Researcher: The target is a carrier domain-containing protein from Chloroflexota: MPSQIDQPLVEEIQALLADAMKVPIEMVTADLTFGDLPQWDSLGHMEILMRLEEKYGVEVNAETIARLVSIPEILQFLKENEHE

The starting nanobody, numbered sequentially along its chain, is: DVQLVESGGGSVQAGGSLRLSCAASGKLDDGDVRGWFRQAPGKEREGVAAGSLSSPDTYYADSVKGRFTVSLDNAENTVYLQMNSLKPEDTALYYCAAFQLERVGPYEPELTDYWGQGTQVTVSS

Modeller: All structures and binding outcomes here are computer predictions, not measurements.

Researcher: What does E102I in the binder's CDR3 do?

Modeller: Predicted affinity rises, making this design the current lead. Either side chain only grazes target F34, but neighbouring binder R103 gains a hydrogen bond to target T33, so the benefit may be indirect.

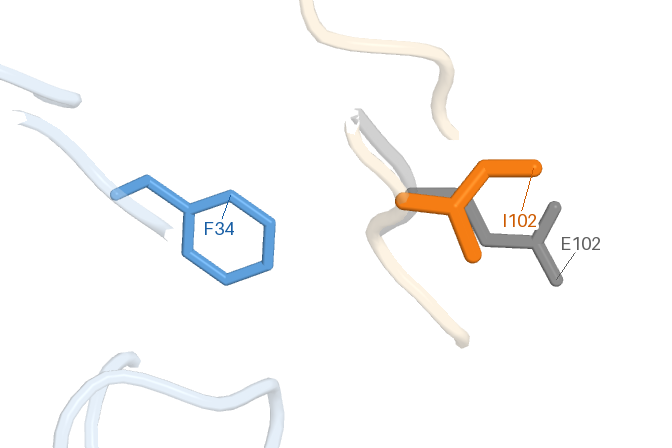
E102I beside target F34, with the old side chain gray, the new one orange and target residues blue. In every panel, a dashed line is a polar contact in that particular model; the text goes by what most predictions agree on, which may be fewer bonds.

Researcher: What about G51A+I102R on top of that?

Modeller: It ranks worse. Both positions stay marginal, but R103 loses its bond to target T33. Binder Y59 trades target L43 for M50, while binder S52 picks up L43. Neither mutation can be blamed alone.

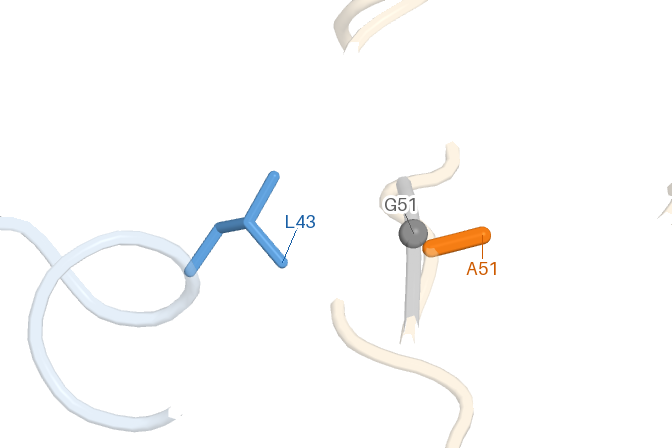
G51A beside target L43.

Researcher: And I102K?

Modeller: Computed binding is about unchanged, so I102 stays. Lysine also just brushes target F34, suggesting this position need not be hydrophobic.

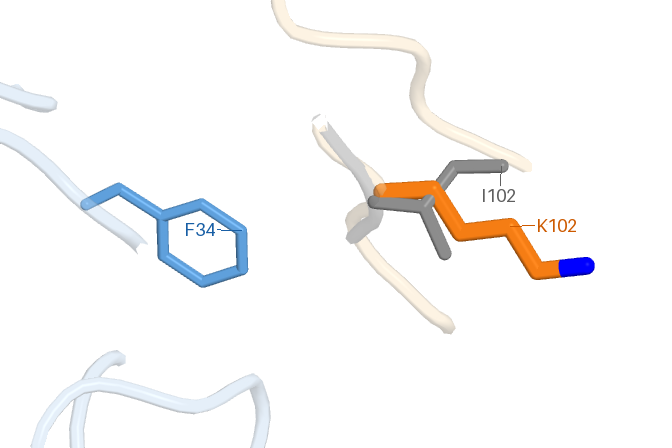
I102K beside target F34.

Researcher: How does D57R+L101T fare?

Modeller: Predicted affinity falls sharply, and no reliable pose emerges. Binder D57 hardly reaches target L43, whereas L101 rests against target F34 and H45 and makes a backbone hydrogen bond to S42. Short, polar threonine may fill that site poorly, though the two mutations aren't separated.

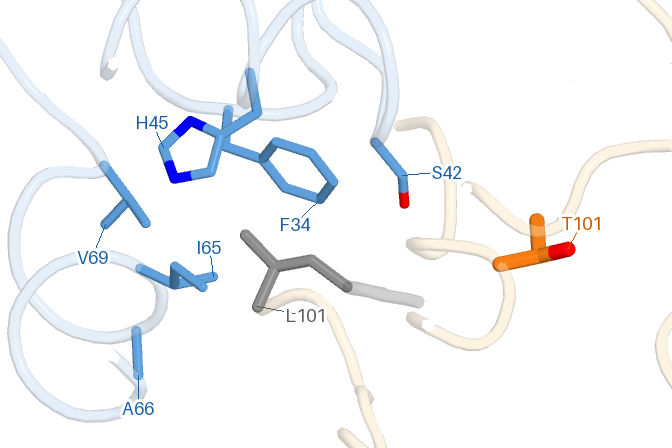
L101T laid onto the earlier design's pose, near target F34, S42 and H45.

Researcher: What if only D57 changes, as D57T?

Modeller: That is expected to hurt. This CDR2 position still only skims target L43, and binder E44 loses contact with target E59. The local contacts don't explain the decline.

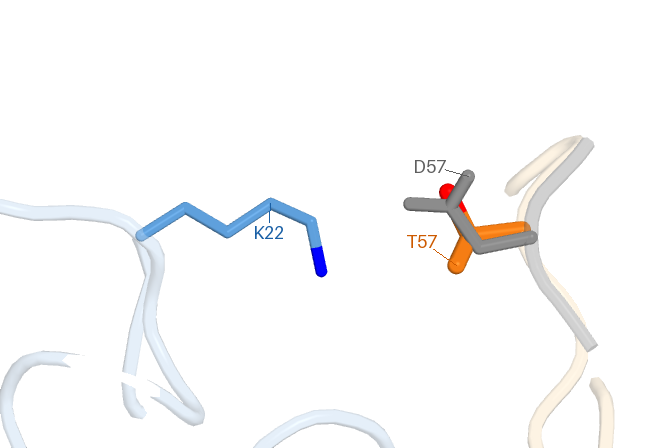
D57T with target K22.

Researcher: And I102V?

Modeller: It ranks about level with the current lead, which keeps I102. Valine makes the same glancing contact with target F34, so the extra carbon seems unimportant.

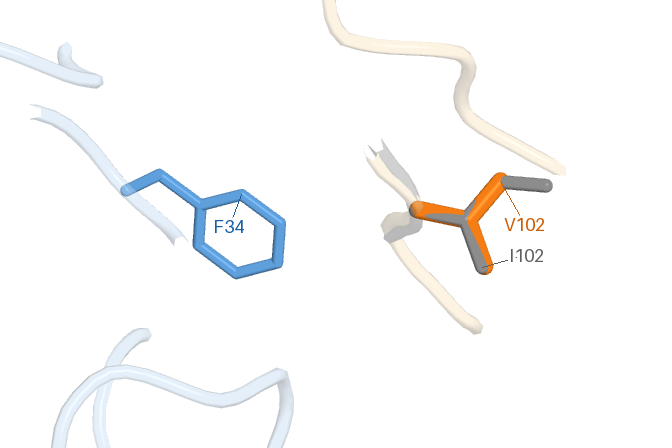
I102V beside target F34.

Researcher: What happens with S52I in CDR2?

Modeller: Computed binding goes down steeply. Serine has minimal contact with target L43, and the isoleucine design cannot be placed reliably. A bulky, branched side chain may crowd this spot or distort the loop.

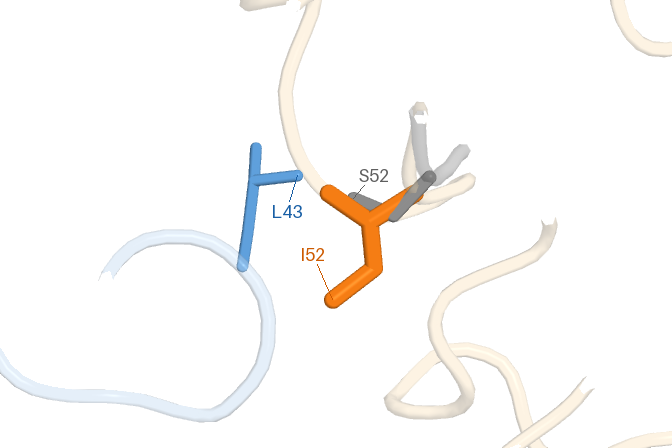
S52I beside target L43.

Researcher: And F99G+L101M?

Modeller: The design ranks far worse, with no dependable pose. In the current lead, F99 lies against target M46 and I65, and L101 against target F34 and H45. Glycine removes the ring and methionine reshapes the second contact, so either could undermine the hydrophobic packing.

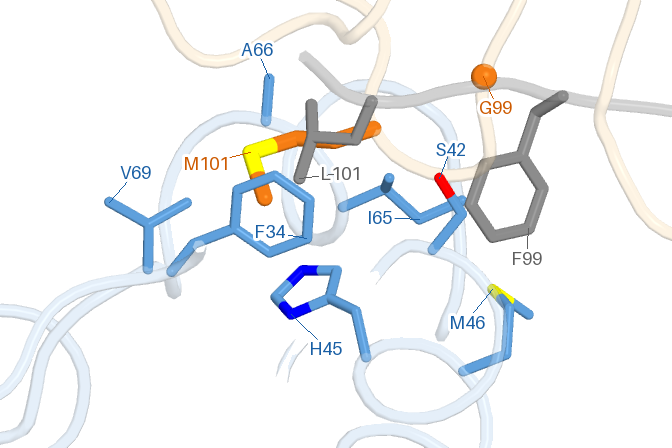
F99G+L101M among target F34, H45, M46 and I65.

Researcher: What does I102T+L111I do?

Modeller: Predicted affinity decreases. Binder L111 spans A62, I65 and A66 on a target helix, while isoleucine, branching closer to the backbone, reaches only I65. T102 stays peripheral, and R103 loses its bond to target T33. Reduced helix coverage is a plausible cause, but isn't isolated.

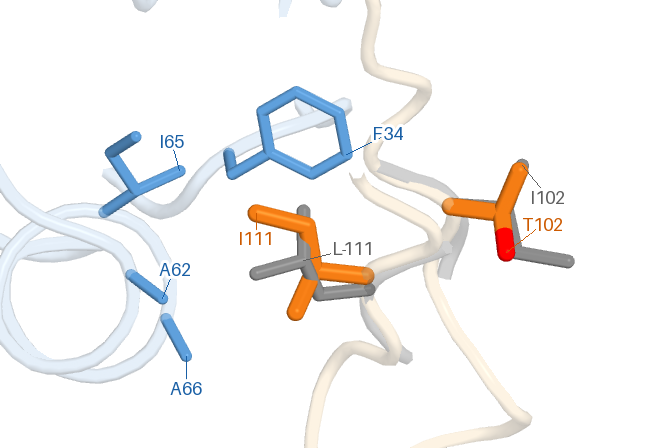
I102T+L111I with target F34, A62, I65 and A66.

Researcher: How about P109L?

Modeller: It is expected to hurt. Leucine adds target F34 to proline's contact with V69, but other contacts shift. Binder F37, E44 and Y59 lose target M46, E59 and L43 respectively, although Y59 gains target M50 and E54, and L101 packs against target S42. Accommodating leucine may cost more than it brings.

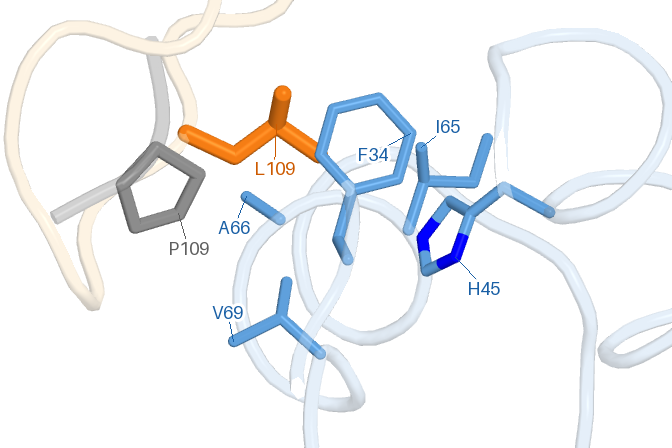
P109L near target F34, A66 and V69.

Researcher: And Y59N in CDR2?

Modeller: Computed binding goes down. Tyrosine lies across target L43 and E47, while asparagine keeps only E47. The small amide probably cannot replace the ring's nonpolar surface.

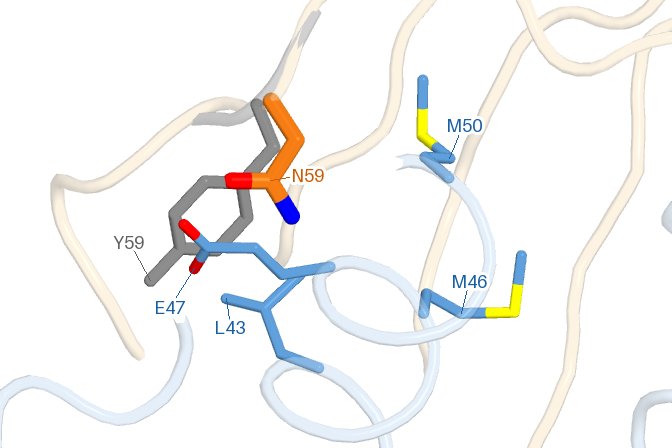
Y59N near target L43, M46, E47 and M50.

Researcher: What comes of L111I+D113L?

Modeller: The pair ranks worse. Binder L113 meets target A62 and I65, where aspartate scarcely reaches A62, but I111 again gives up A62 and A66. Binder V33 also loses target M46, and R103 its bond to target T33. The losses may outweigh the new packing.

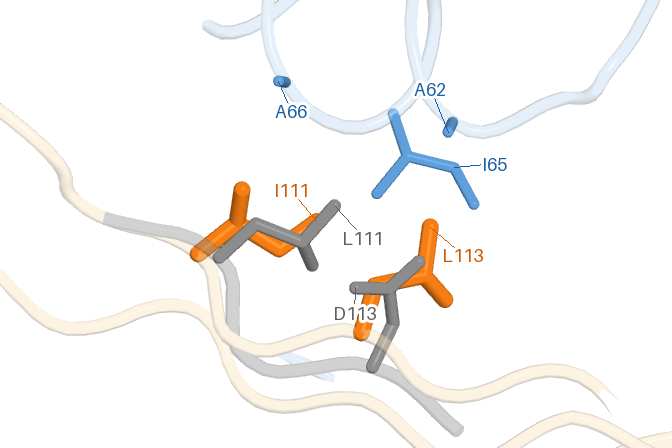
L111I+D113L beside target A62, I65 and A66.

Researcher: And D113Y alone?

Modeller: Predicted affinity falls. Tyrosine makes fuller contact with target A62 than aspartate does, but binder R103 loses its bond to target T33. The ring may be an awkward shape for this site.

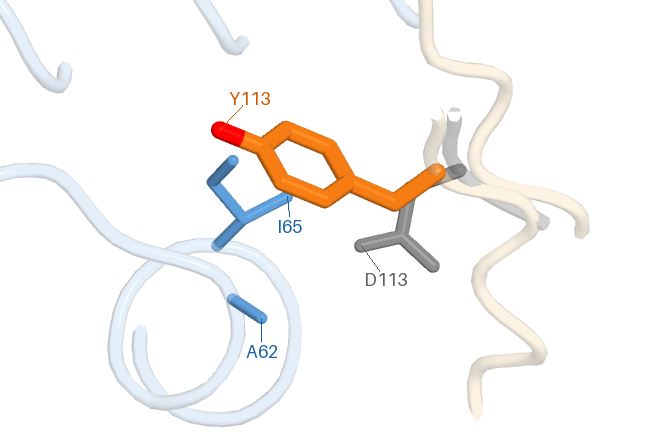
D113Y beside target A62 and I65.

Researcher: What about Q100G+P109V?

Modeller: Predicted affinity increases, and both join E102I in the current lead. Valine keeps target V69 and adds F34 and A66, plausibly fitting this hydrophobic patch better than the longer leucine. Binder position 100 only grazes target S42 either way. Binder A50 gains target M46, while R103 loses its bond to target T33, so that bond appears dispensable.

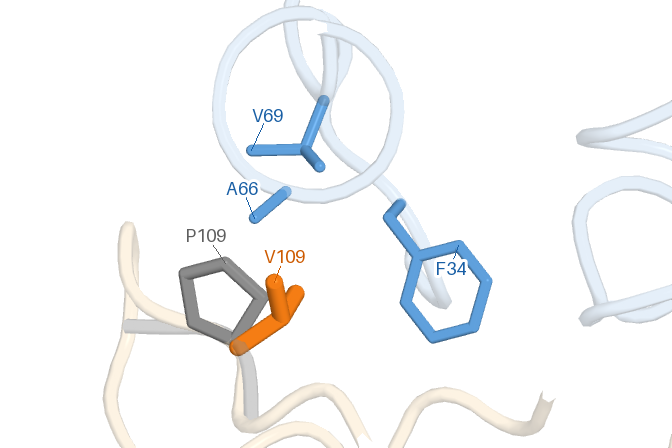
P109V beside target F34, A66 and V69.

Researcher: What does the reversal V109P do, with G100 kept?

Modeller: It ranks far worse. Proline retains only target V69, giving up F34 and A66, and binder A50 loses target M46. This isolates valine as important alongside G100, without showing that glycine itself helps.

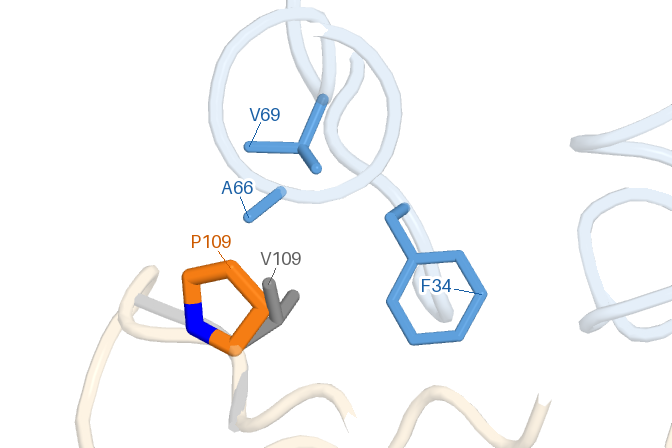
V109P beside target F34, A66 and V69.

Researcher: And F99R?

Modeller: It is expected to hurt badly, and leaves no trustworthy pose. A charged group probably suits target M46 and I65 much less than phenylalanine's ring does, consistent with the earlier design containing F99G.

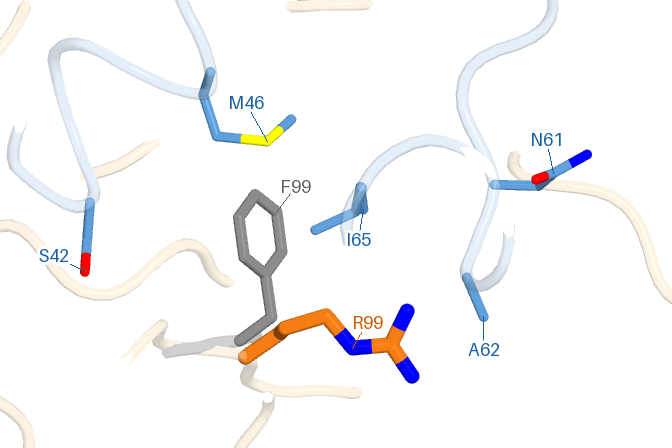
F99R near target S42, M46 and I65.

Researcher: How does R103L fare?

Modeller: Computed binding goes down sharply. Arginine forms a salt bridge with target D36 and a hydrogen bond to the F34 backbone. Leucine's side chain can make neither and merely brushes F34. New packing of binder L101 against target S42, and binder Y107 against target T33, apparently cannot compensate.

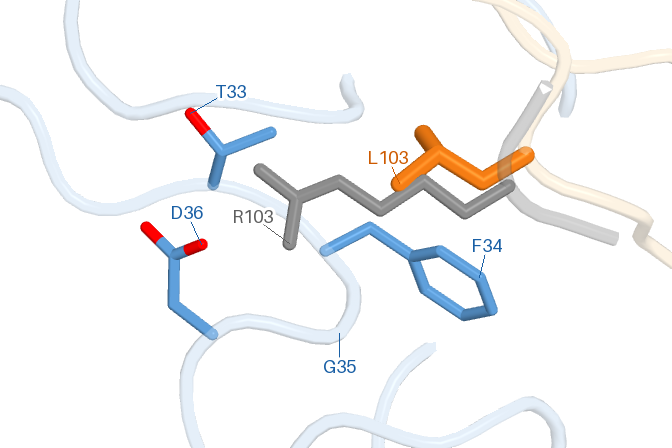
R103L beside target T33, F34, G35 and D36.

Researcher: And D113L by itself?

Modeller: Predicted affinity rises, and this design becomes the current lead. Leucine turns a faint contact with target A62 into packing against A62 and I65, although binder A50 loses target M46. It probably extends the hydrophobic surface beside binder L111. That casts suspicion on L111I in the earlier pairing, though the background differs.

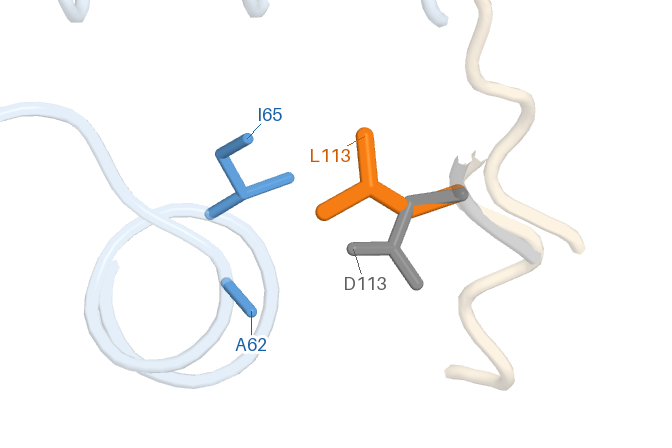
D113L beside target A62 and I65.

Researcher: Which design is best overall?

Modeller: Q100G+E102I+P109V+D113L ranks far better than the start, with a confidently predicted interface: DVQLVESGGGSVQAGGSLRLSCAASGKLDDGDVRGWFRQAPGKEREGVAAGSLSSPDTYYADSVKGRFTVSLDNAENTVYLQMNSLKPEDTALYYCAAFGLIRVGPYEVELTLYWGQGTQVTVSS

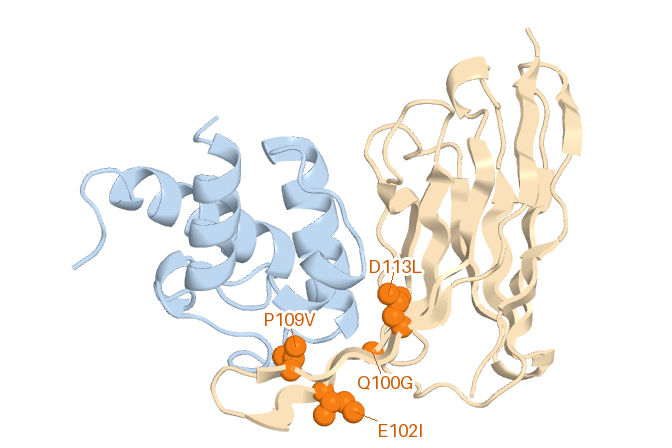
The final complex, with the target pale blue, the binder pale orange and side chains that differ from the start as orange spheres.

Researcher: What does this target want from a binder?

Modeller: The predictions favor a closely fitted, hydrophobic CDR3. That means an aromatic F99 against target M46 and I65, L101 against target F34, H45 and I65, and a compact V109 against target F34 and V69. Leucines at binder 111 and 113 cover the target helix around A62 and I65. The key charged residue is binder R103, pairing with target D36 and the F34 backbone.

Outside CDR3, they favor binder Y59's ring over target L43 and E47. Binder V33 and F37 also cover target M46, though neither is varied. Binder position 102 accepts isoleucine, valine or lysine about equally, with isoleucine ranking above the original glutamate.

In the binder, the predictions argue against removing the rings at 59 and 99, losing the arginine at 103, or introducing isoleucine at 52, threonine at 57, leucine at 109 or tyrosine at 113. Replacing L101 or L111 also looks risky, though that evidence comes only from paired mutations. Added hydrophobic surface is expected to help where its shape fits the target.